# Fitting a nanobody to a PepSY domain

The site considered here, on a PepSY domain-containing protein from Bacillaceae, posed a problem of mixed chemistry. A helix end and a neighbouring strand offered hydrophobic side chains beside exposed backbone groups, while the surrounding loops carried both acids and lysines. A binder had to cover the nonpolar surface without leaving polar groups unpaired.

Target sequence: MSKKEEDKIVQRSTQLAKAYFKEKLGYEIIVNKHEFTSRTNGTEIFIYGYEKGDKENKVSATIDYSGDEYKVQMVGIDKKVK

Starting nanobody (VHH): QVQLQESGGGLVQPGGSLRLSCAASGSTSNILAMGWYRQVPGKERELVATITRDGRTNFADSARGRFTISRGNAKNTVYLQMNNLKPEDTAVYYCWSPWNYRLVGETWGQGTQVTVSS

Computed backbone of the complex, before any changes:
């Protein structure tokens, strides 16, 4: 996969993760890391970040980029208190 | 998978208070947050407040300062305390819960009517 294709996937996936957290959870987040999966036939990207204003509240999203419409598959939120 | 049961709606005068409750049952360990949306007929649902499993709260600007959201002792019940109610708060209020089980999903309650009558 070309660098240009990867950059486009990263850009779209970052926008989708930010929208998910804001629209579904009310979190405004800063994205600071991504990781492509290399699993067999994998079309997933992991997006990592934190809540704006609280760098210790780490968040993540797993996004499937295989189709015309990217989909959030899973999300993670670090917990301080249970 | 997750079921939500709302209660507490009703008619209240401007300036009054009302408390909504929502109880979750089923696979509650997979819940990411619980919260409230509201809907005026002919408009889209809008976020009011959320509380995450770790207790972080978020509010829409229209609710900030007047509404509070909290969890019950068992953490599967959330409350929306609405103070200083205004006619523009009139809406159907829906309990809502995003969850994370293999894939993300969400569940909505059936809604409870809140009417603020001048």

All structures were modelled, and every outcome is a prediction drawn from a computed interface rather than a measurement. Numbering runs sequentially along each chain, not by an antibody scheme. All mutations were in the nanobody, and each mutant was compared with the baseline, the best design up to that point.

## D54G + E106D

In the starting design, D54 of CDR2 lay against target K79, and E106 of CDR3 formed a salt bridge with target K24. Replacing them with glycine and aspartate was predicted to be damaging. No reliable pose emerged to show why.

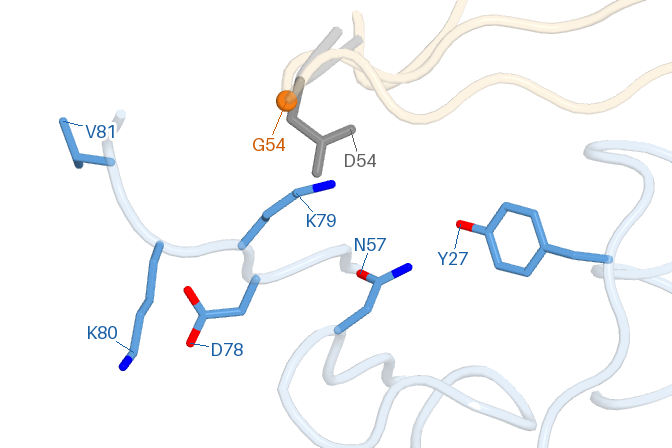
D54G, with the old residue in gray, the new in orange, and target residues including D78, K79 and V81 in blue. Only one of the repeated predictions is pictured each time, with dashes for its possible hydrogen bonds; the discussion ignores those that don't recur across predictions.

## N58S + L103I

This mutant shortened N58, which touched target G26, and moved the branch point of L103, which touched target Q73. Predicted affinity was lower. The complex was too uncertain to assign the loss to either mutation.

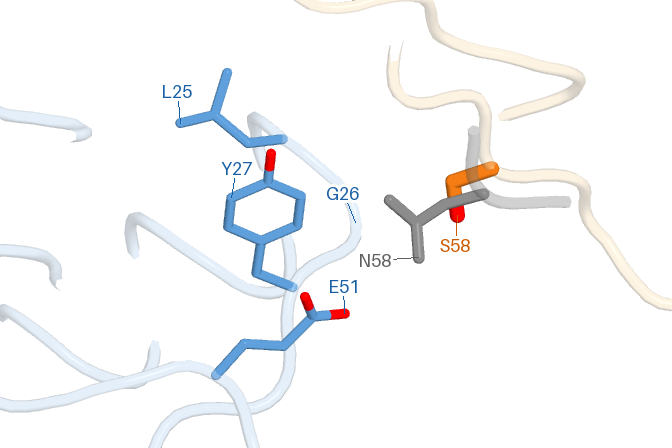
N58S beside target L25, G26, Y27 and E51.

## T52L + N58T

Leucine and threonine replaced T52 and N58, which rested on target Y27 and G26, respectively. The pair was predicted to be damaging. Altered branching may have suited this target loop poorly, but no dependable pose supported that inference.

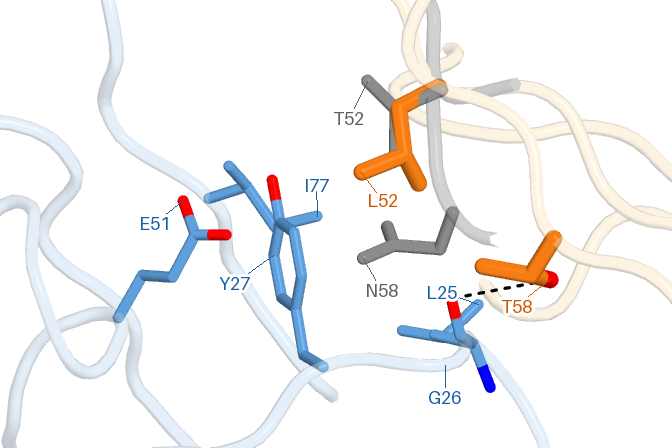
T52L and N58T near target G26, Y27 and I77.

## P98L + E106D

In CDR3, P98 only grazed target Y20, K24 and L25, while E106 paired with K24. With leucine and aspartate in their places, predicted affinity was much higher, and the mutant became the baseline.

D106 kept the salt bridge, and L98 merely brushed target Y20 and V75. Elsewhere, framework Y37 gained a hydrogen bond to the target K24 backbone, framework L47 met target L25, and binder L32 shifted from target V75 to I77. Binder R56 lost its packing against target Y27 and its salt bridge to E51. The nanobody apparently settled differently against the helix, although neither mutation could be credited alone.

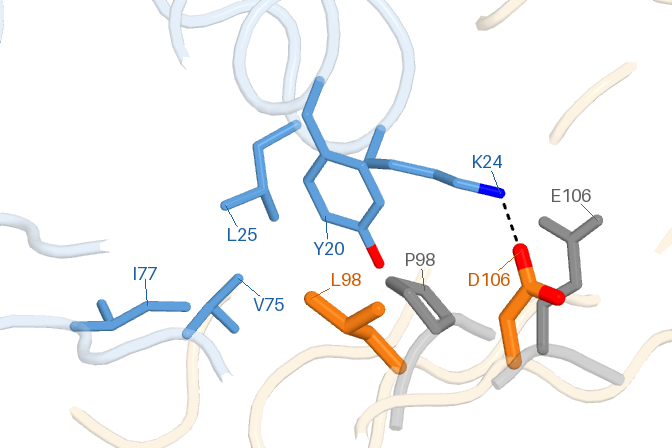
P98L and E106D with target Y20, K24, L25 and V75.

## T50I + R56W

T50 touched target L25 and hydrogen-bonded to its backbone; R56 formed a salt bridge with target D54 and a hydrogen bond with target N57. Substituting isoleucine and tryptophan lowered predicted affinity. I50 retained only the packing, W56 lay against target N57 and K79, and binder L47 left target L25. The new contacts perhaps failed to repay those lost.

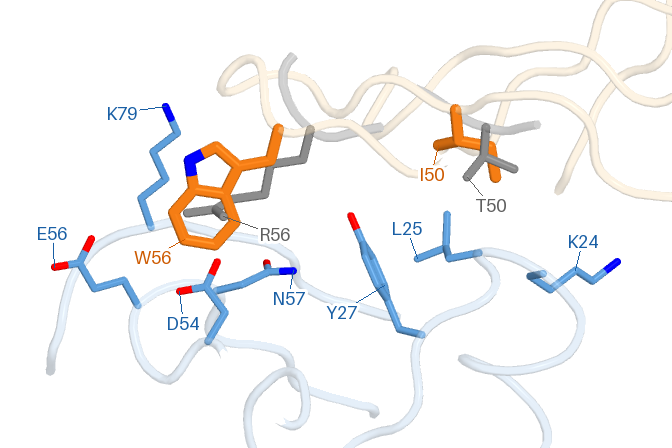
T50I and R56W among target L25, D54, N57 and K79.

## R56V

Here R56, the partner of target D54 and N57, was changed alone to valine. The mutation was predicted to be advantageous and was carried forward. V56 contacted target N57 and K79, binder D54 gained a hydrogen bond to the K79 backbone, and binder L32 returned to target V75. The arginine's salt bridge was thus dispensable, and a compact hydrophobic group probably fitted better between these loops.

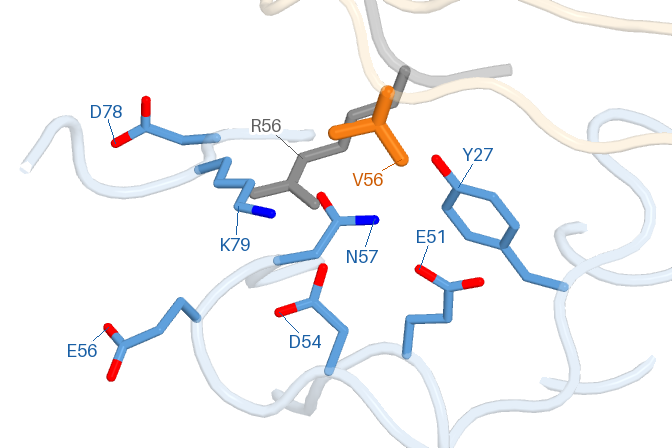
R56V near target D54, N57 and K79.

## V104F

V104 sat among target Y20, V72, Q73, M74 and V75, sharing a backbone hydrogen bond with Q73. Enlarging it to phenylalanine was predicted to be severely damaging. The mutant could not be placed reliably; the ring plausibly overfilled a closely fitted niche.

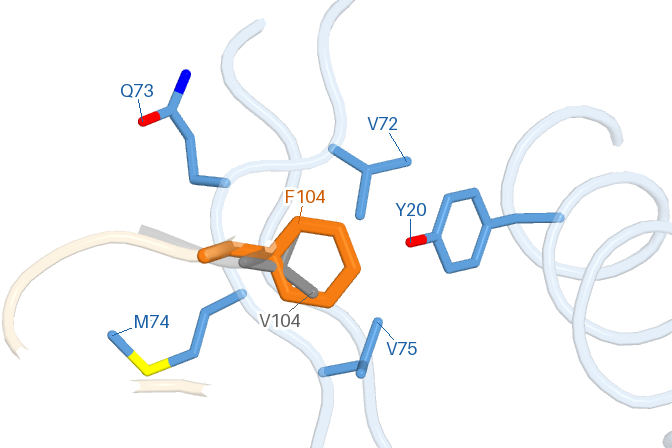
V104F with target Y20 and V72 through V75.

## N100Y + Y101D

N100 touched target M74 and hydrogen-bonded to the V75 backbone, whereas Y101 had no stable partner. Predicted affinity was far lower with tyrosine and aspartate at these positions. In the absence of a trustworthy pose, crowding of the target strand by Y100 remained a conjecture.

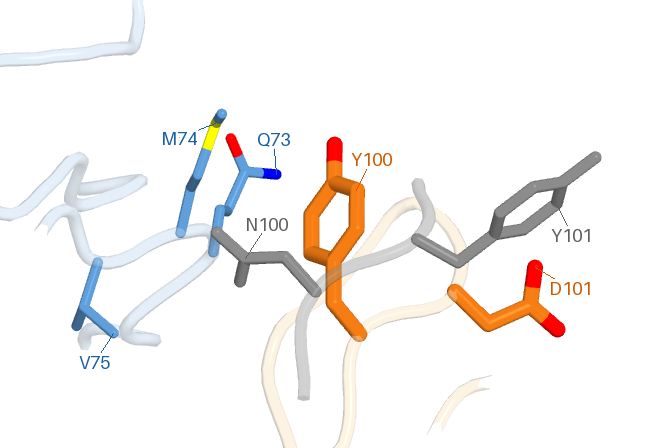
N100Y and Y101D beside target Q73, M74 and V75.

## L98Y + D106Q

Tyrosine replaced L98, which lightly touched target Y20, V75 and I77, and glutamine replaced D106, the partner of target K24. The combination was predicted to be strongly damaging, and its geometry was unresolved. Glutamine cannot form a salt bridge, but the added bulk at 98 may also have mattered.

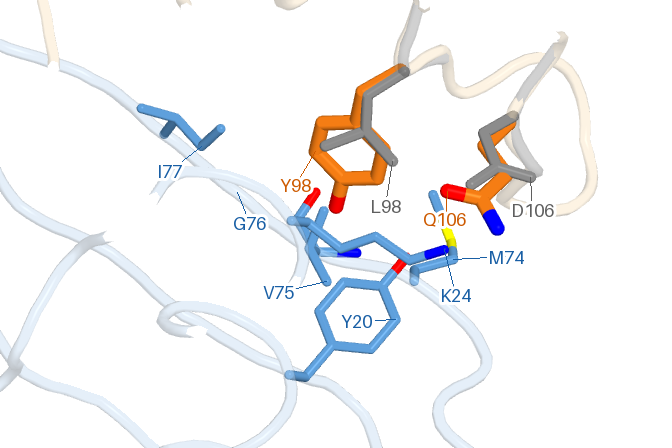
L98Y and D106Q overlaid on the earlier design's pose, near target Y20, K24 and V75.

## T52M + N58L

In this baseline, T52 contacted target I77, and N58 hydrogen-bonded to the backbone of target L25 and G26. Methionine and leucine gave much lower predicted affinity. No convincing pose was found, though removing two polar groups may have left the target backbone unsatisfied.

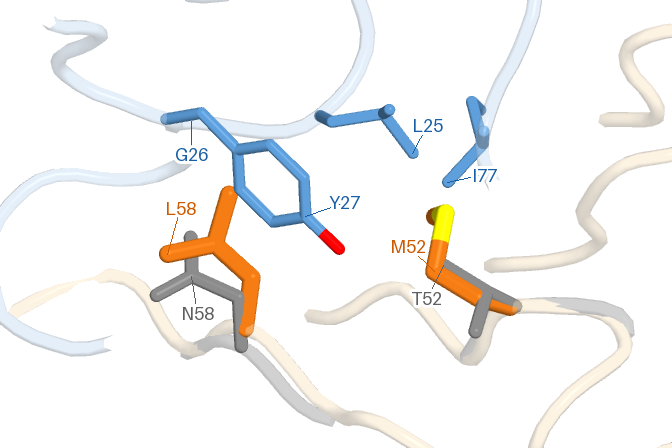
T52M and N58L superimposed on the earlier pose, with target L25, G26, Y27 and I77.

## V56A + N100S

Two side chains were trimmed: V56, against target N57 and K79, and N100, against target M74 and the V75 backbone. The result was predicted to be highly damaging. A56 scarcely reached its neighbours, and S100 kept the hydrogen bond but packed against V75 instead of M74. Lost packing at either position was a likely cause.

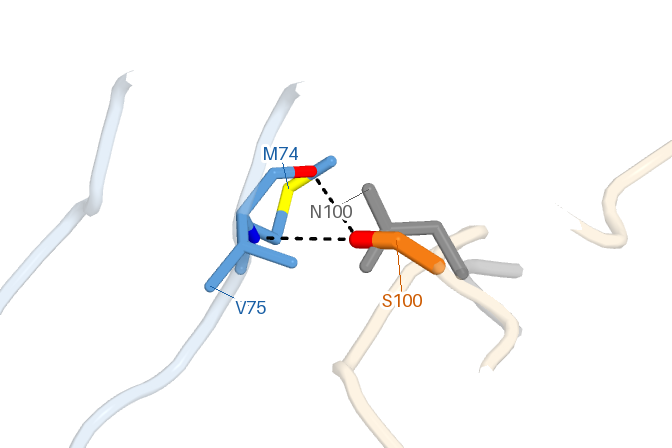
N100S next to target M74 and V75.

## T50Q + D54E

This mutant lengthened T50, bonded to the target L25 backbone, and binder D54, bonded to the target K79 backbone near the like-charged D78. Predicted affinity was far lower. The modelled arrangement was unreliable, but longer side chains may have overshot these backbone partners.

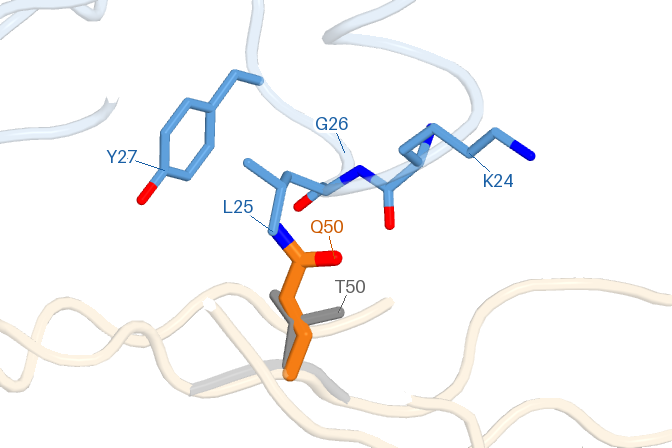
T50Q placed on the earlier pose, beside target K24 through Y27.

## T52H + L103V

T52, against target I77, became histidine, and L103, against target Q73, became valine. Together they were predicted to be very damaging, with no credible pose to explain it. All three mutants that enlarged position 52 had fared worse, suggesting limited room, although each carried a second mutation.

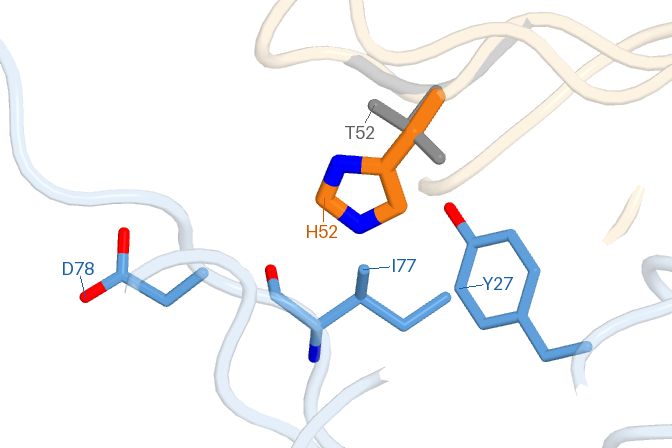
T52H mapped onto the earlier pose, near target Y27, I77 and D78.

## D54G + N58R

Glycine replaced binder D54, which contacted target K79 close to D78, and arginine replaced N58, which bonded to the target L25 and G26 backbone. Predicted affinity was higher, making this the new baseline.

G54 formed a backbone hydrogen bond with target V81, and R58 made salt bridges with target E51 and D54, while binder T50 lost its hydrogen bond. Relieved repulsion and new charge pairing could both have contributed. Since D54G had fared worse alongside E106D in the starting design, any benefit from it probably depended on context.

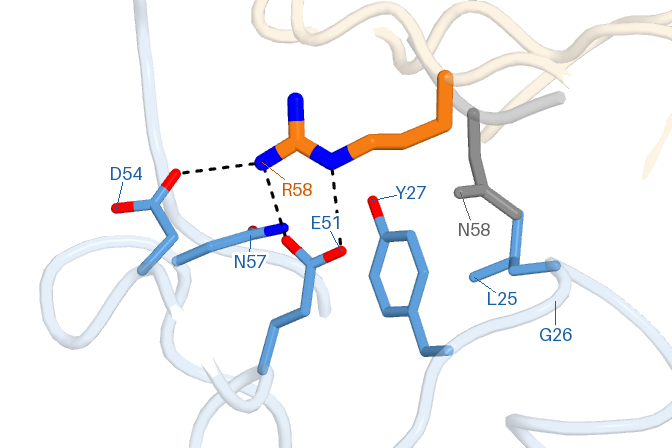
N58R with target Y27, E51, D54 and N57.

## L32V + D106Y

L32 of CDR1 rested on target V75, and D106 paired with target K24. Exchanging them for valine and tyrosine was predicted to be damaging. V32 moved to target I77, and Y106 lay against K24 without a compensating charge. Binder Y37 and W96 also lost contacts with that lysine, which extra packing by L98 apparently did not offset.

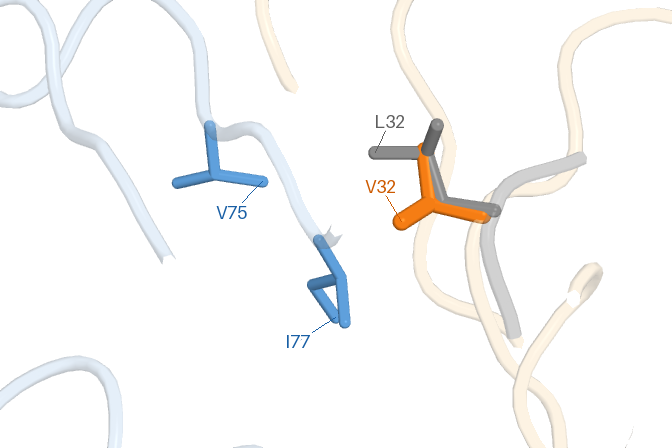
L32V beside target V75 and I77.

## L32F + Y101F

Phenylalanine was introduced at both L32, which touched target V75, and Y101, which skimmed target M74. Predicted affinity was much lower. F32 reached target V75 and I77, F101 had no persistent contact, and binder T50 regained its hydrogen bond. These contacts did not explain the loss.

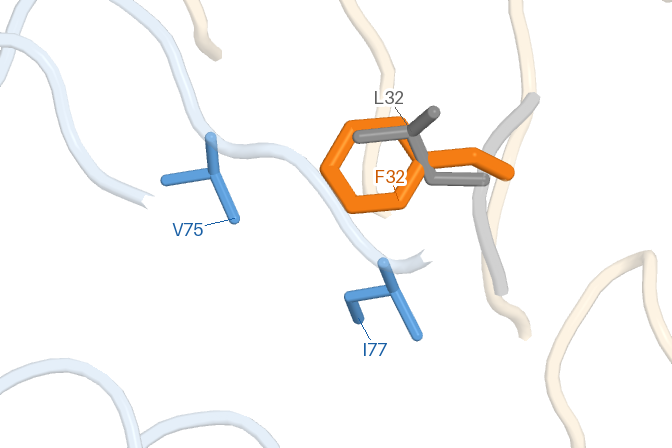
L32F with target V75 and I77.

## T50S + N100K

Serine replaced T50, against target L25, and lysine replaced N100, against target M74 and the V75 backbone. This pair was predicted to be severely damaging. Both new residues kept those partners, but binder L103 lost target Q73, and V104 lost target Y20 and V72. The long lysine may have displaced CDR3 along the strand.

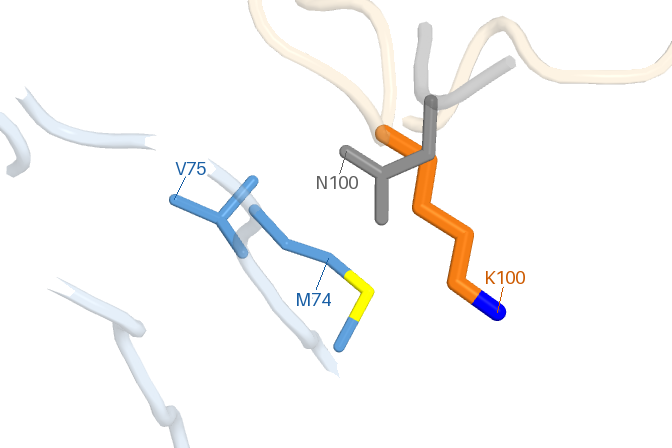
N100K alongside target M74 and V75.

## L32M + V56F

L32 and V56, in contact with target V75 and K79 respectively, became methionine and phenylalanine. Predicted affinity was far lower. M32 added target I77, while F56 exchanged K79 for target N57 and D78. Binder R58 lost its salt bridge to target D54 and its packing against E51, suggesting that the ring disturbed its neighbour.

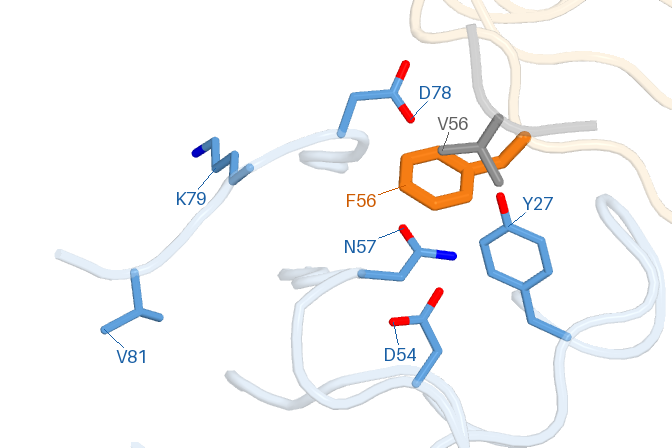
V56F among target D54, N57, D78 and K79.

## The resulting design and the preferences of the site

The best design was P98L + E106D + R56V + D54G + N58R. Its interface was modelled with confidence, and its predicted affinity was much higher than that of the starting nanobody.

Final sequence: QVQLQESGGGLVQPGGSLRLSCAASGSTSNILAMGWYRQVPGKERELVATITRGGVTRFADSARGRFTISRGNAKNTVYLQMNNLKPEDTAVYYCWSLWNYRLVGDTWGQGTQVTVSS

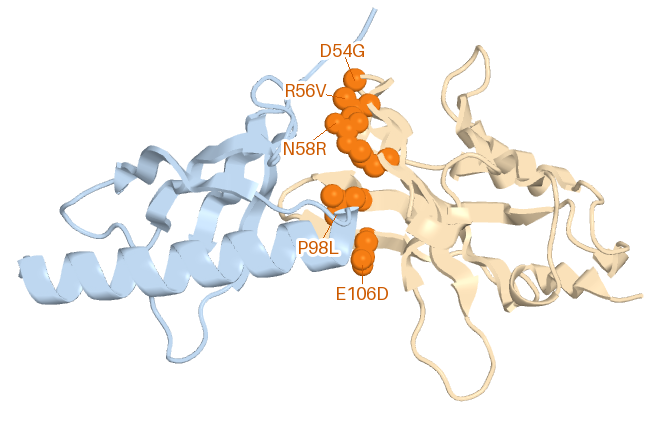
The final complex, with the target in pale blue, the nanobody in pale orange, and side chains that differ from the start as orange spheres.

Along the target strand, the predictions favored a closely fitted CDR3: a small branched V104 and a polar N100 bonded to the backbone of target Q73 and V75, flanked by binder L103 and, from CDR1, L32. At the helix, they favored an acid at binder position 106 opposite target K24, supported by backbone hydrogen bonds from binder Y37 and packing from L47, T50 and W96. Toward the target loops, they favored glycine at binder position 54, a compact valine at 56, and arginine at 58 facing target E51 and D54.

The models argued against aromatic bulk at binder positions 56 and 104, larger residues at 52, replacement of N100, and loss of the charge at 106. Of these cautions, only the one at 104 rested on a single mutation; the others were inferred from pairs.